User: What surface does this antibody Fv cover on its target, the bacterial large ribosomal subunit protein uL29?

Target: MAKSTTHELSDSELLDGLSRHKQELLDLRFKHATGSLENTSKIASHKREVARILTELRVREIAAAEAASKETTS

Starting Fv: VH: QVQLVQSGAEVKKPGASVKVSCKAFGYTFTSYFIHWVRQAPGQGLEWVGWIYPKQGYTNYAQKFQGRVTMTRDTSISTAYMELSRLRSDDTAVYYCAREGDDYETIDIWGQGTMVTVSS VL: DIQMTQSPSSVSASVGDRVTIACRASESIYDLLNWYQQRPGKAPQLLIYAASILHSGVPSRFSGSGSGTDFTLTINSLQPEDFATYYCQQDDGARLTFGGGTKLEIK

Folding the sequences together gives this model.
């Protein structure tokens, strides 16, 4: 996992990261369920990264909508 | 449009088994975890387990290990929960619920199935 | 297993009041805490996820805060439809645990 600030990543990089973390979550949950016990702290870590990415994407979505509204009203 | 529809209420005797069905509509059934959660009358929510329909992997709460079996039929987009060796404290409403895309949180719940275990 | 303790178990309040409900985890769960609302006779509904993020369609009078072990749900200016039972829920990625619930009753 990269230590980069999510604010610094492009939309494309955020979407790629989201996909990677979700796939890793799926794999880890299967390993845990089948008795190939993994460190469950990695599951929590990936869920945190998903939340950070989703939050940043929402912030950008709001900012874009606000910019578009300002241009149409001024 | 996305919804889960459960089978009807059941009345069972102690020692019997019950199988509750949960049919999915409006989304790709195989791509989302299905959770089962129960609620005894006047009580709180209790997680029973999950199934991932594509592979059929399951994870059960410790309390139910050995008594619960979760299965699915992907051809009809239906999940099942079977609880065996029923006792009176298994009387509850049993919900199926989908884990959605956003932060893998439970976002869609079925209407619930009342299972009553009485002698 | 991580244990979730909600307090109070019930609270009486009036329309227009501000109410705060607490949830405590037995060990750090970071921000991996969800809140559900259950109206009488209905299935639970997701209200807040990741401790503070409102689910789609949830009114802005609801807010969540906290991280680590201590979390709160706040309802500003209670409405008649807010009288329900509220559950916190942790998801450690493997198994889920619900709090015991807080019943919000009309005074």
């Amino acid at each position: 996992m990269a230590k980069s600030t999510t604010h610094e990543l492009s939309d494309s990089e955020l979407l790629d990261g989201l996909s990677r973390h979700k796939q890793e979550l799926l794999d880890l949950r299967f390993k845990h369920a089948t008795g190939s016990l993994e460190n469950t702290s990695k599951i929590a870590s990936h869920k945190r990264e998903v939340a950070r990415i989703l939050t940043e994407l929402r912030v950008r979505e709001i900012a874009a909508a606000e910019a578009a509204s300002k241009e149409t009203t001024s | 449009q996305v919804q889960l529809v459960q089978s009807g209420a059941e009345v069972k005797k102690p020692g019997a088994s019950v199988k509750v069905s949960c049919k999915a509509f409006g989304y790709t059934f195989t791509s989302y975890f299905i959770h089962w959660v129960r609620q005894a009358p006047g009580q709180g929510l209790e997680w029973v387990g999950w199934i991932y329909p594509k592979q059929g992997y399951t994870n059960y709460a410790q309390k139910f290990q050995g008594r619960v079996t979760m299965t699915r039929d992907t051809s009809i987009s239906t999940a099942y929960m079977e609880l065996s060796r029923l006792r009176s404290d298994d009387t509850a409403v049993y919900y199926c619920a989908r884990e959605g895309d956003d932060y893998e949180t439970i976002d869609i719940w079925g209407q619930g199935t009342m299972v009553t275990v009485s002698s | 297993d991580i244990q979730m303790t909600q307090s109070p178990s019930s609270v009486s309040a009036s329309v227009g009041d501000r109410v705060t409900i607490a949830c405590r985890a037995s060990e750090s769960i970071y921000d991996l805490l969800n809140w559900y609302q259950q109206r009488p006779g209905k299935a639970p509904q997701l209200l807040i996820y990741a401790a503070s993020i409102l689910h789609s369609g949830v009114p802005s009078r609801f807010s969540g805060s906290g991280s680590g072990t201590d979390f709160t749900l706040t309802i500003n200016s209670l409405q008649p439809e807010d009288f329900a039972t509220y559950y916190c829920q942790q998801d450690d990625g493997a198994r889920l645990t619900f709090g015991g619930g807080t019943k919000l009753e009309i005074k």

Reply: It covers a mostly helical surface, where nonpolar L26, F30 and A33 accompany positively charged K22, R29, K47 and R48. Binder residues carry a VH or VL label, target residues carry none, and numbering is sequential along each chain. All structures and outcomes here are computed predictions, not laboratory measurements.

User: What does VH Y57N/E99M/D101E with VL G93F do?

Reply: In the starting design, our baseline, VH Y57 rests against F30 and T34, and VH E99 forms a salt bridge with R29. VH D101 and VL G93 make backbone hydrogen bonds to K22 and R29, respectively. The mutant underperforms badly in silico, with no reliable placement on the target. Losing a charge pair or crowding the glycine site could be responsible.

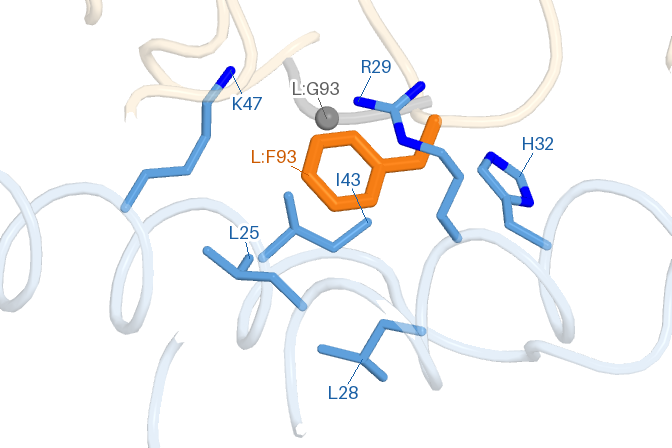
VL G93F near R29, H32 and I43, with the old side chain gray, the new one orange and target residues blue. In every panel, a dashed line is a polar contact in that particular model; the text follows the consensus of the predictions, so the two can differ.

User: And VH D101E/E104Q with VL L32S/G93T?

Reply: VH D101 and VL G93 make those backbone bonds, VH E104 grazes the region around R29, and VL L32 lies against A44 and K47. This combination is predicted to impair binding. VH E101 keeps its bond and VH Q104 meets R29, but VL S32 and VL T93 only brush K47. The lost VL contacts may outweigh the gains, which include a salt bridge from VH D102 to K22.

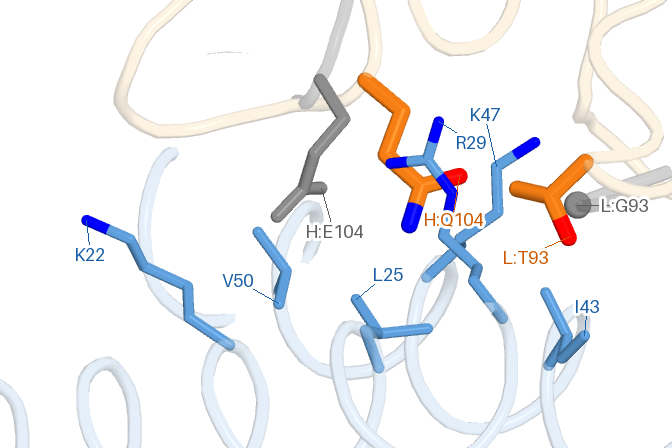
VH E104Q and VL G93T among K22, R29 and K47.

User: How about VH E104M with VL G93L?

Reply: VH E104 has only glancing contacts, while VL G93 bonds to R29. Predicted binding is greatly impaired, and no dependable pose emerges. Leucine may not fit where glycine allows a close backbone approach, though the two mutations are not separated.

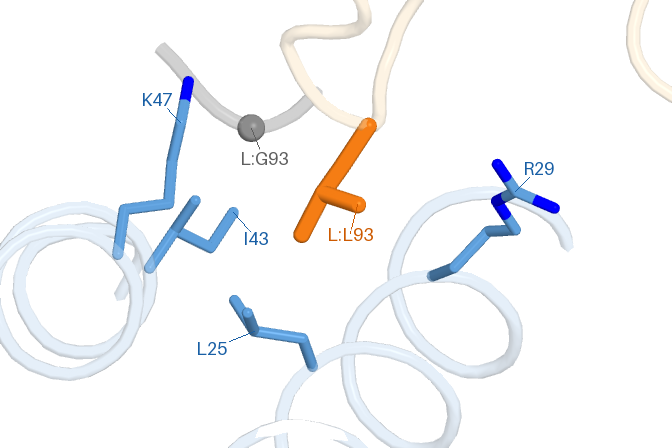
VL G93L beside L25, R29, I43 and K47.

User: What happens with VH Y52F and VL L54Y?

Reply: VH Y52 sits against L26 and F30, and VL L54 just reaches R58. The mutant performs about as well as the baseline in silico and is not kept. VH F52 retains both contacts, suggesting that the ring matters more than the hydroxyl. VL Y54 adds a backbone hydrogen bond to R58 without evident benefit.

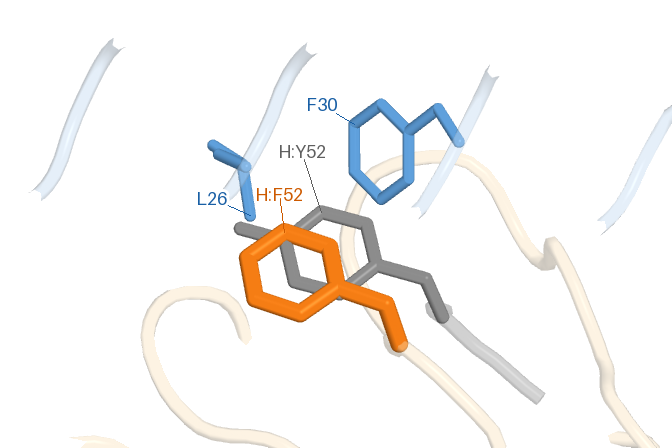
VH Y52F with L26 and F30.

User: And VH F33M with VL G93K?

Reply: VH F33 contacts L26, R29 and F30, and VL G93 also holds R29. This pair underperforms by a wide margin in silico, leaving its placement uncertain. Methionine may be a poor substitute for a flat ring, and lysine brings bulk and positive charge toward an already positive patch.

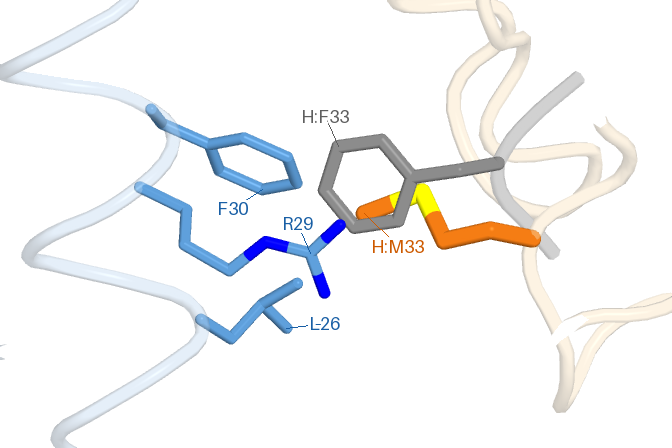
VH F33M beside L26, R29 and F30.

User: What about VH K54N/Y57F/Y103F/E104L?

Reply: VH K54 has no lasting contact and VH E104 only faint ones. VH Y57 meets F30 and T34, while VH Y103 covers K47, V50 and A51. The mutations are predicted to impair binding severely. Without a trustworthy pose, the contacts cannot explain why.

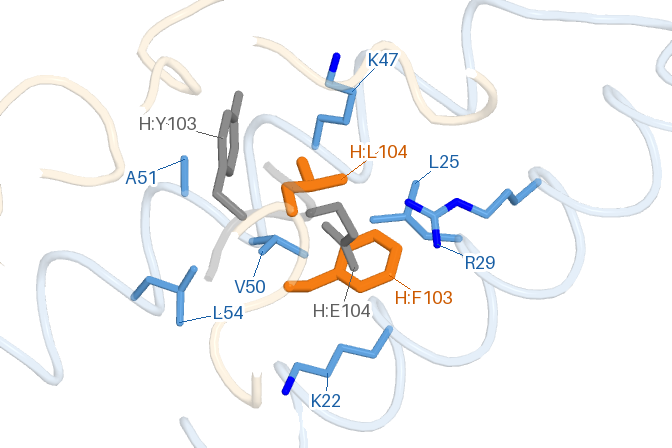
VH Y103F/E104L near K22, R29, K47 and V50.

User: How does VH F33Y/Y103L with VL L54P/A94P fare?

Reply: VH F33 lies on L26, R29 and F30, and VH Y103 on K47, V50 and A51. VL L54 skims R58, and VL A94 touches H32. In silico, the mutant underperforms heavily and cannot be placed with confidence. The prolines might distort their loops, although either VH mutation could also contribute.

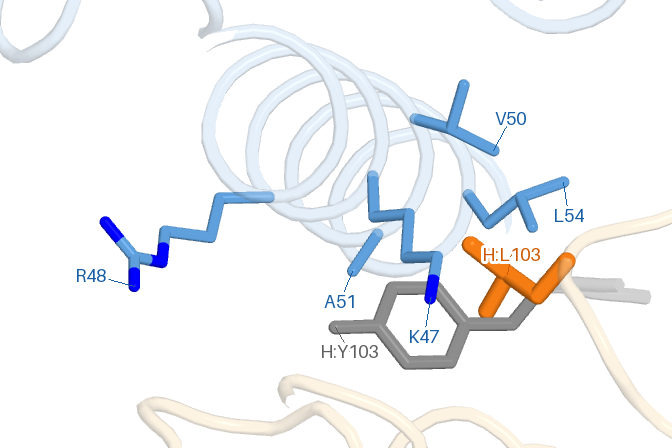
VH Y103L near K47, V50 and A51.

User: And VH Y103D with VL D91Q?

Reply: VH Y103 covers that same patch, where VL D91 forms a salt bridge with K47. The pair is predicted to impair binding. VH D103 gains salt bridges to K22 and R29, and VH E104 to R29 and K47. However, VL Q91 holds K47 only by a backbone hydrogen bond, and VL G93 loses its bond to R29. Extra charge pairs apparently do not compensate, perhaps because burying charges strips them of water.

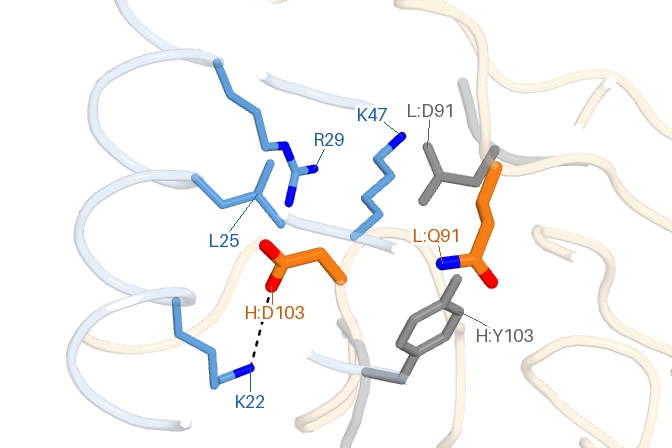
VH Y103D and VL D91Q near K22, R29 and K47, with the old binder laid onto the new pose.

User: What does VH H35D/T58I/E99Q with VL Y49Q do?

Reply: VH E99 pairs with R29, VH H35 grazes it, VH T58 grazes A33, and VL Y49 has no stable contact. The mutant underperforms in silico. The pose shifts, VH D35 and VH I58 make no lasting contact, and VL Q49 brushes A51. VH Q99 hydrogen-bonds to R29, plausibly a poorer match for arginine than a carboxylate.

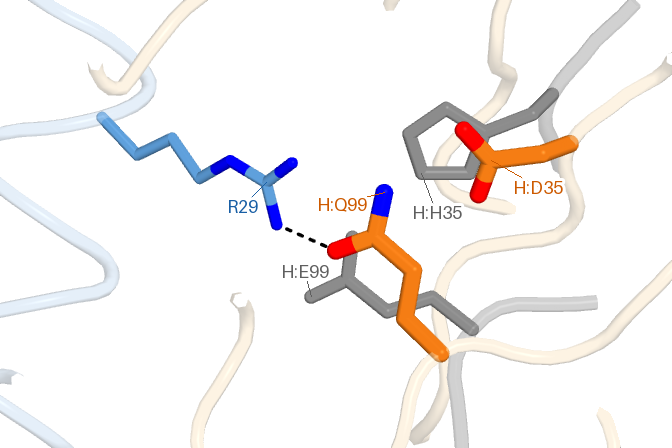
VH E99Q/H35D with R29.

User: How about VH Q55N/Y103T?

Reply: VH Q55 leans on F30, and VH Y103 on K47, V50 and A51. This mutant outperforms the baseline in silico and replaces it. VH N55 hardly reaches F30 and VH T103 has no persistent contact, but VH E104 gains a backbone hydrogen bond to K47. Smaller side chains may let the loops settle better, though neither mutation can take sole credit.

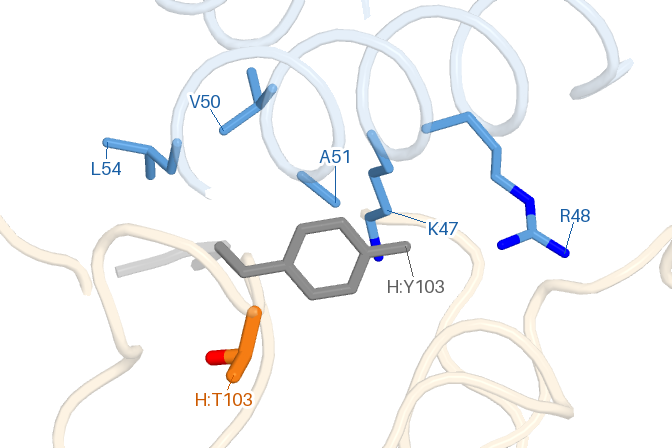
VH Y103T near K47, V50 and A51.

User: And VH N55R/E99G with VL Y30R/A94S?

Reply: In this baseline, VH N55 skims F30 and VH E99 pairs with R29. VL Y30 rests on T40 and S41, and VL A94 on H32 and A33. A large impairment of binding is predicted, with no credible pose. Removing an acid while adding two arginines probably suits this positive surface poorly.

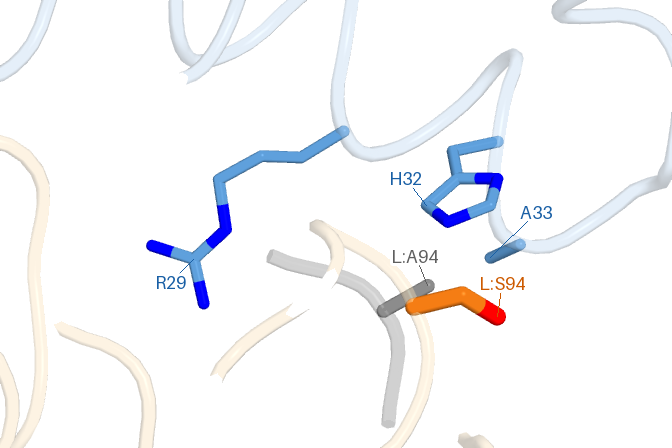
VL A94S near R29, H32 and A33, with the mutant laid onto the earlier design's pose.

User: What happens with VL Y30N/A50Q/I53D/L96S?

Reply: VL Y30 contacts T40 and S41, VL I53 grazes A51, and the other two have no regular partner. The set is predicted to improve binding and becomes the baseline. VL N30 hydrogen-bonds to T40, while VL Q50 bonds to the backbone of K47 and lies against K47 and R48. VL D53 and VL S96 make no lasting contact, and VL D91 loses its salt bridge. The new bonds may explain the gain, possibly helped by added negative charge.

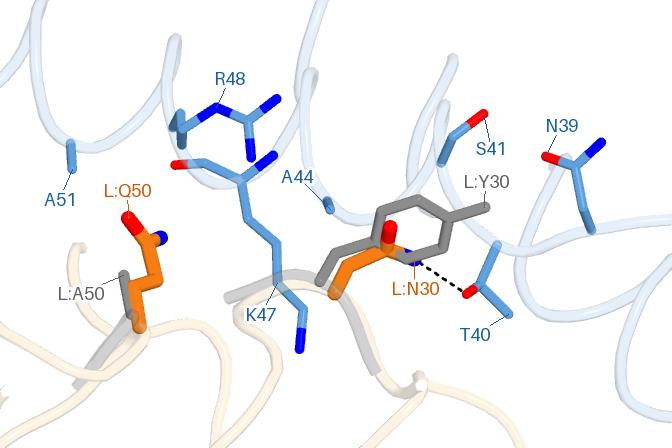
VL Y30N/A50Q near T40, S41, K47 and R48.

User: What about VH Y57I/T103L/E104L with VL Q50A?

Reply: VH Y57 touches F30, VH T103 has no stable partner, and VL Q50 holds K47 and R48. VH E104 now pairs with K22 and contacts L25 and K47. The mutant underperforms in silico. VH I57 keeps F30, VH L103 reaches K22, L25 and K47, and VH L104 meets R29 and K47. Yet VL A50 disengages, K22 loses its salt bridges to VH D101 and VH E104, and the bond to T40 disappears. Added nonpolar contact seems not to repay those losses.

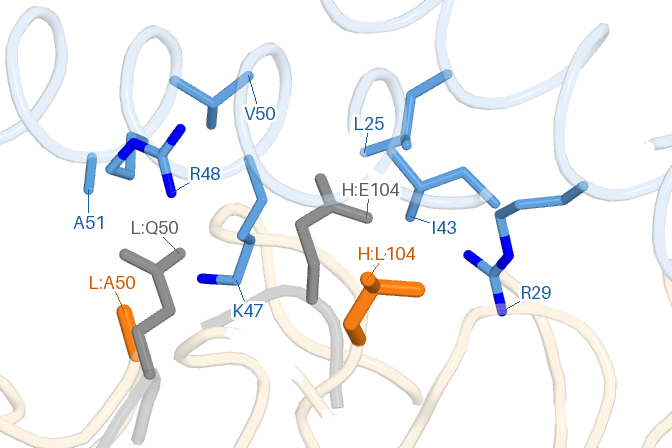
VH E104L and VL Q50A near R29, K47 and R48.

User: And VH E104M with VL Q50A?

Reply: Again, VH E104 engages K22, L25 and K47, and VL Q50 engages K47 and R48. Predicted binding is essentially unchanged, so the baseline stays. VL A50 loses contact and those K22 salt bridges vanish, but VH M104 fits against R29, I43 and K47, while VH D102 and VH T103 gain backbone bonds to K47. The lost contacts thus look replaceable, so the previous mutant may suffer more from its branched side chains or the missing T40 bond.

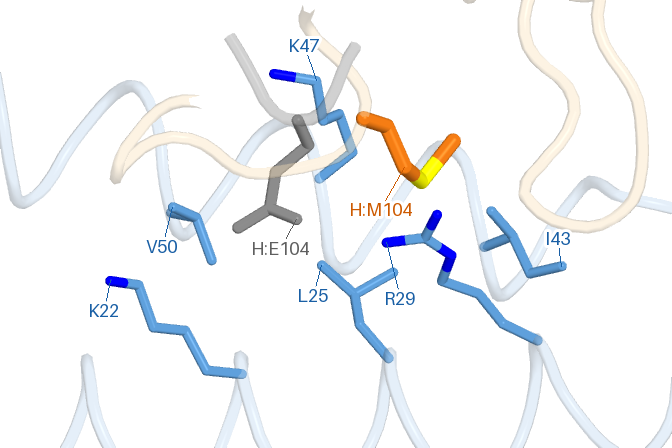
VH E104M among K22, R29, I43 and K47.

User: How does VH Y52W with VL L32N/D91Y/G93E fare?

Reply: VH Y52 contacts L26 and F30, and VL L32 contacts T40, A44 and K47. VL D91 and VL G93 make backbone bonds to K47 and R29, respectively. The mutant underperforms sharply in silico, and its pose is unresolved. Three larger side chains could crowd the interface.

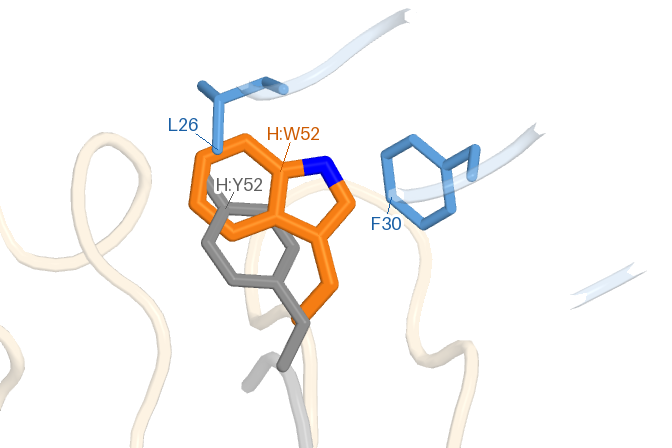
VH Y52W beside L26 and F30.

User: Which design is best overall, and what does this target want?

Reply: The best carries VH Q55N/Y103T and VL Y30N/A50Q/I53D/L96S. It far outperforms the start in silico, with moderate confidence in its modelled interface.

Final Fv: VH: QVQLVQSGAEVKKPGASVKVSCKAFGYTFTSYFIHWVRQAPGQGLEWVGWIYPKNGYTNYAQKFQGRVTMTRDTSISTAYMELSRLRSDDTAVYYCAREGDDTETIDIWGQGTMVTVSS VL: DIQMTQSPSSVSASVGDRVTIACRASESINDLLNWYQQRPGKAPQLLIYQASDLHSGVPSRFSGSGSGTDFTLTINSLQPEDFATYYCQQDDGARSTFGGGTKLEIK

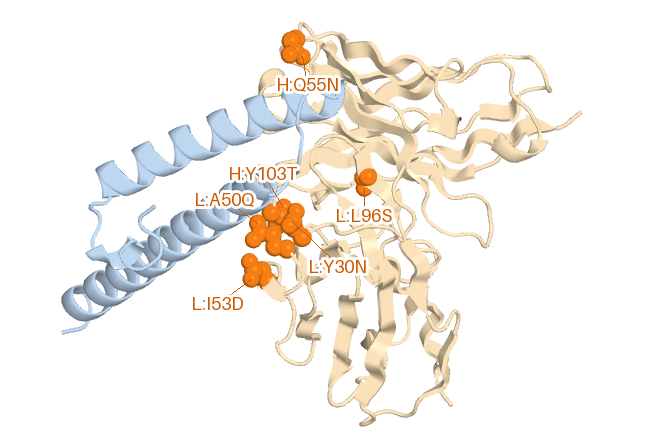
The final complex, with the target pale blue, the binder pale orange and side chains that differ from the start as orange spheres.

The predictions favor aromatic rings at VH 33, 50, 52 and 57 around F30, and acids facing the positive residues: VH E99 at R29, VH D101 at K22 and VL D31 at R48. VH 104 can hold glutamate or, in one combination, methionine. They also favor leucine at VL 32, aspartate at VL 91 and, as parts of combined mutations, threonine at VH 103 and amides at VL 30 and 50, though VL Q50 appears replaceable.

They disfavor replacing VH E99 or VL G93, which both hold R29. Every mutant that does so underperforms in silico, although always with other mutations present. Extra salt bridges or nonpolar contacts alone are no assurance of better predicted binding.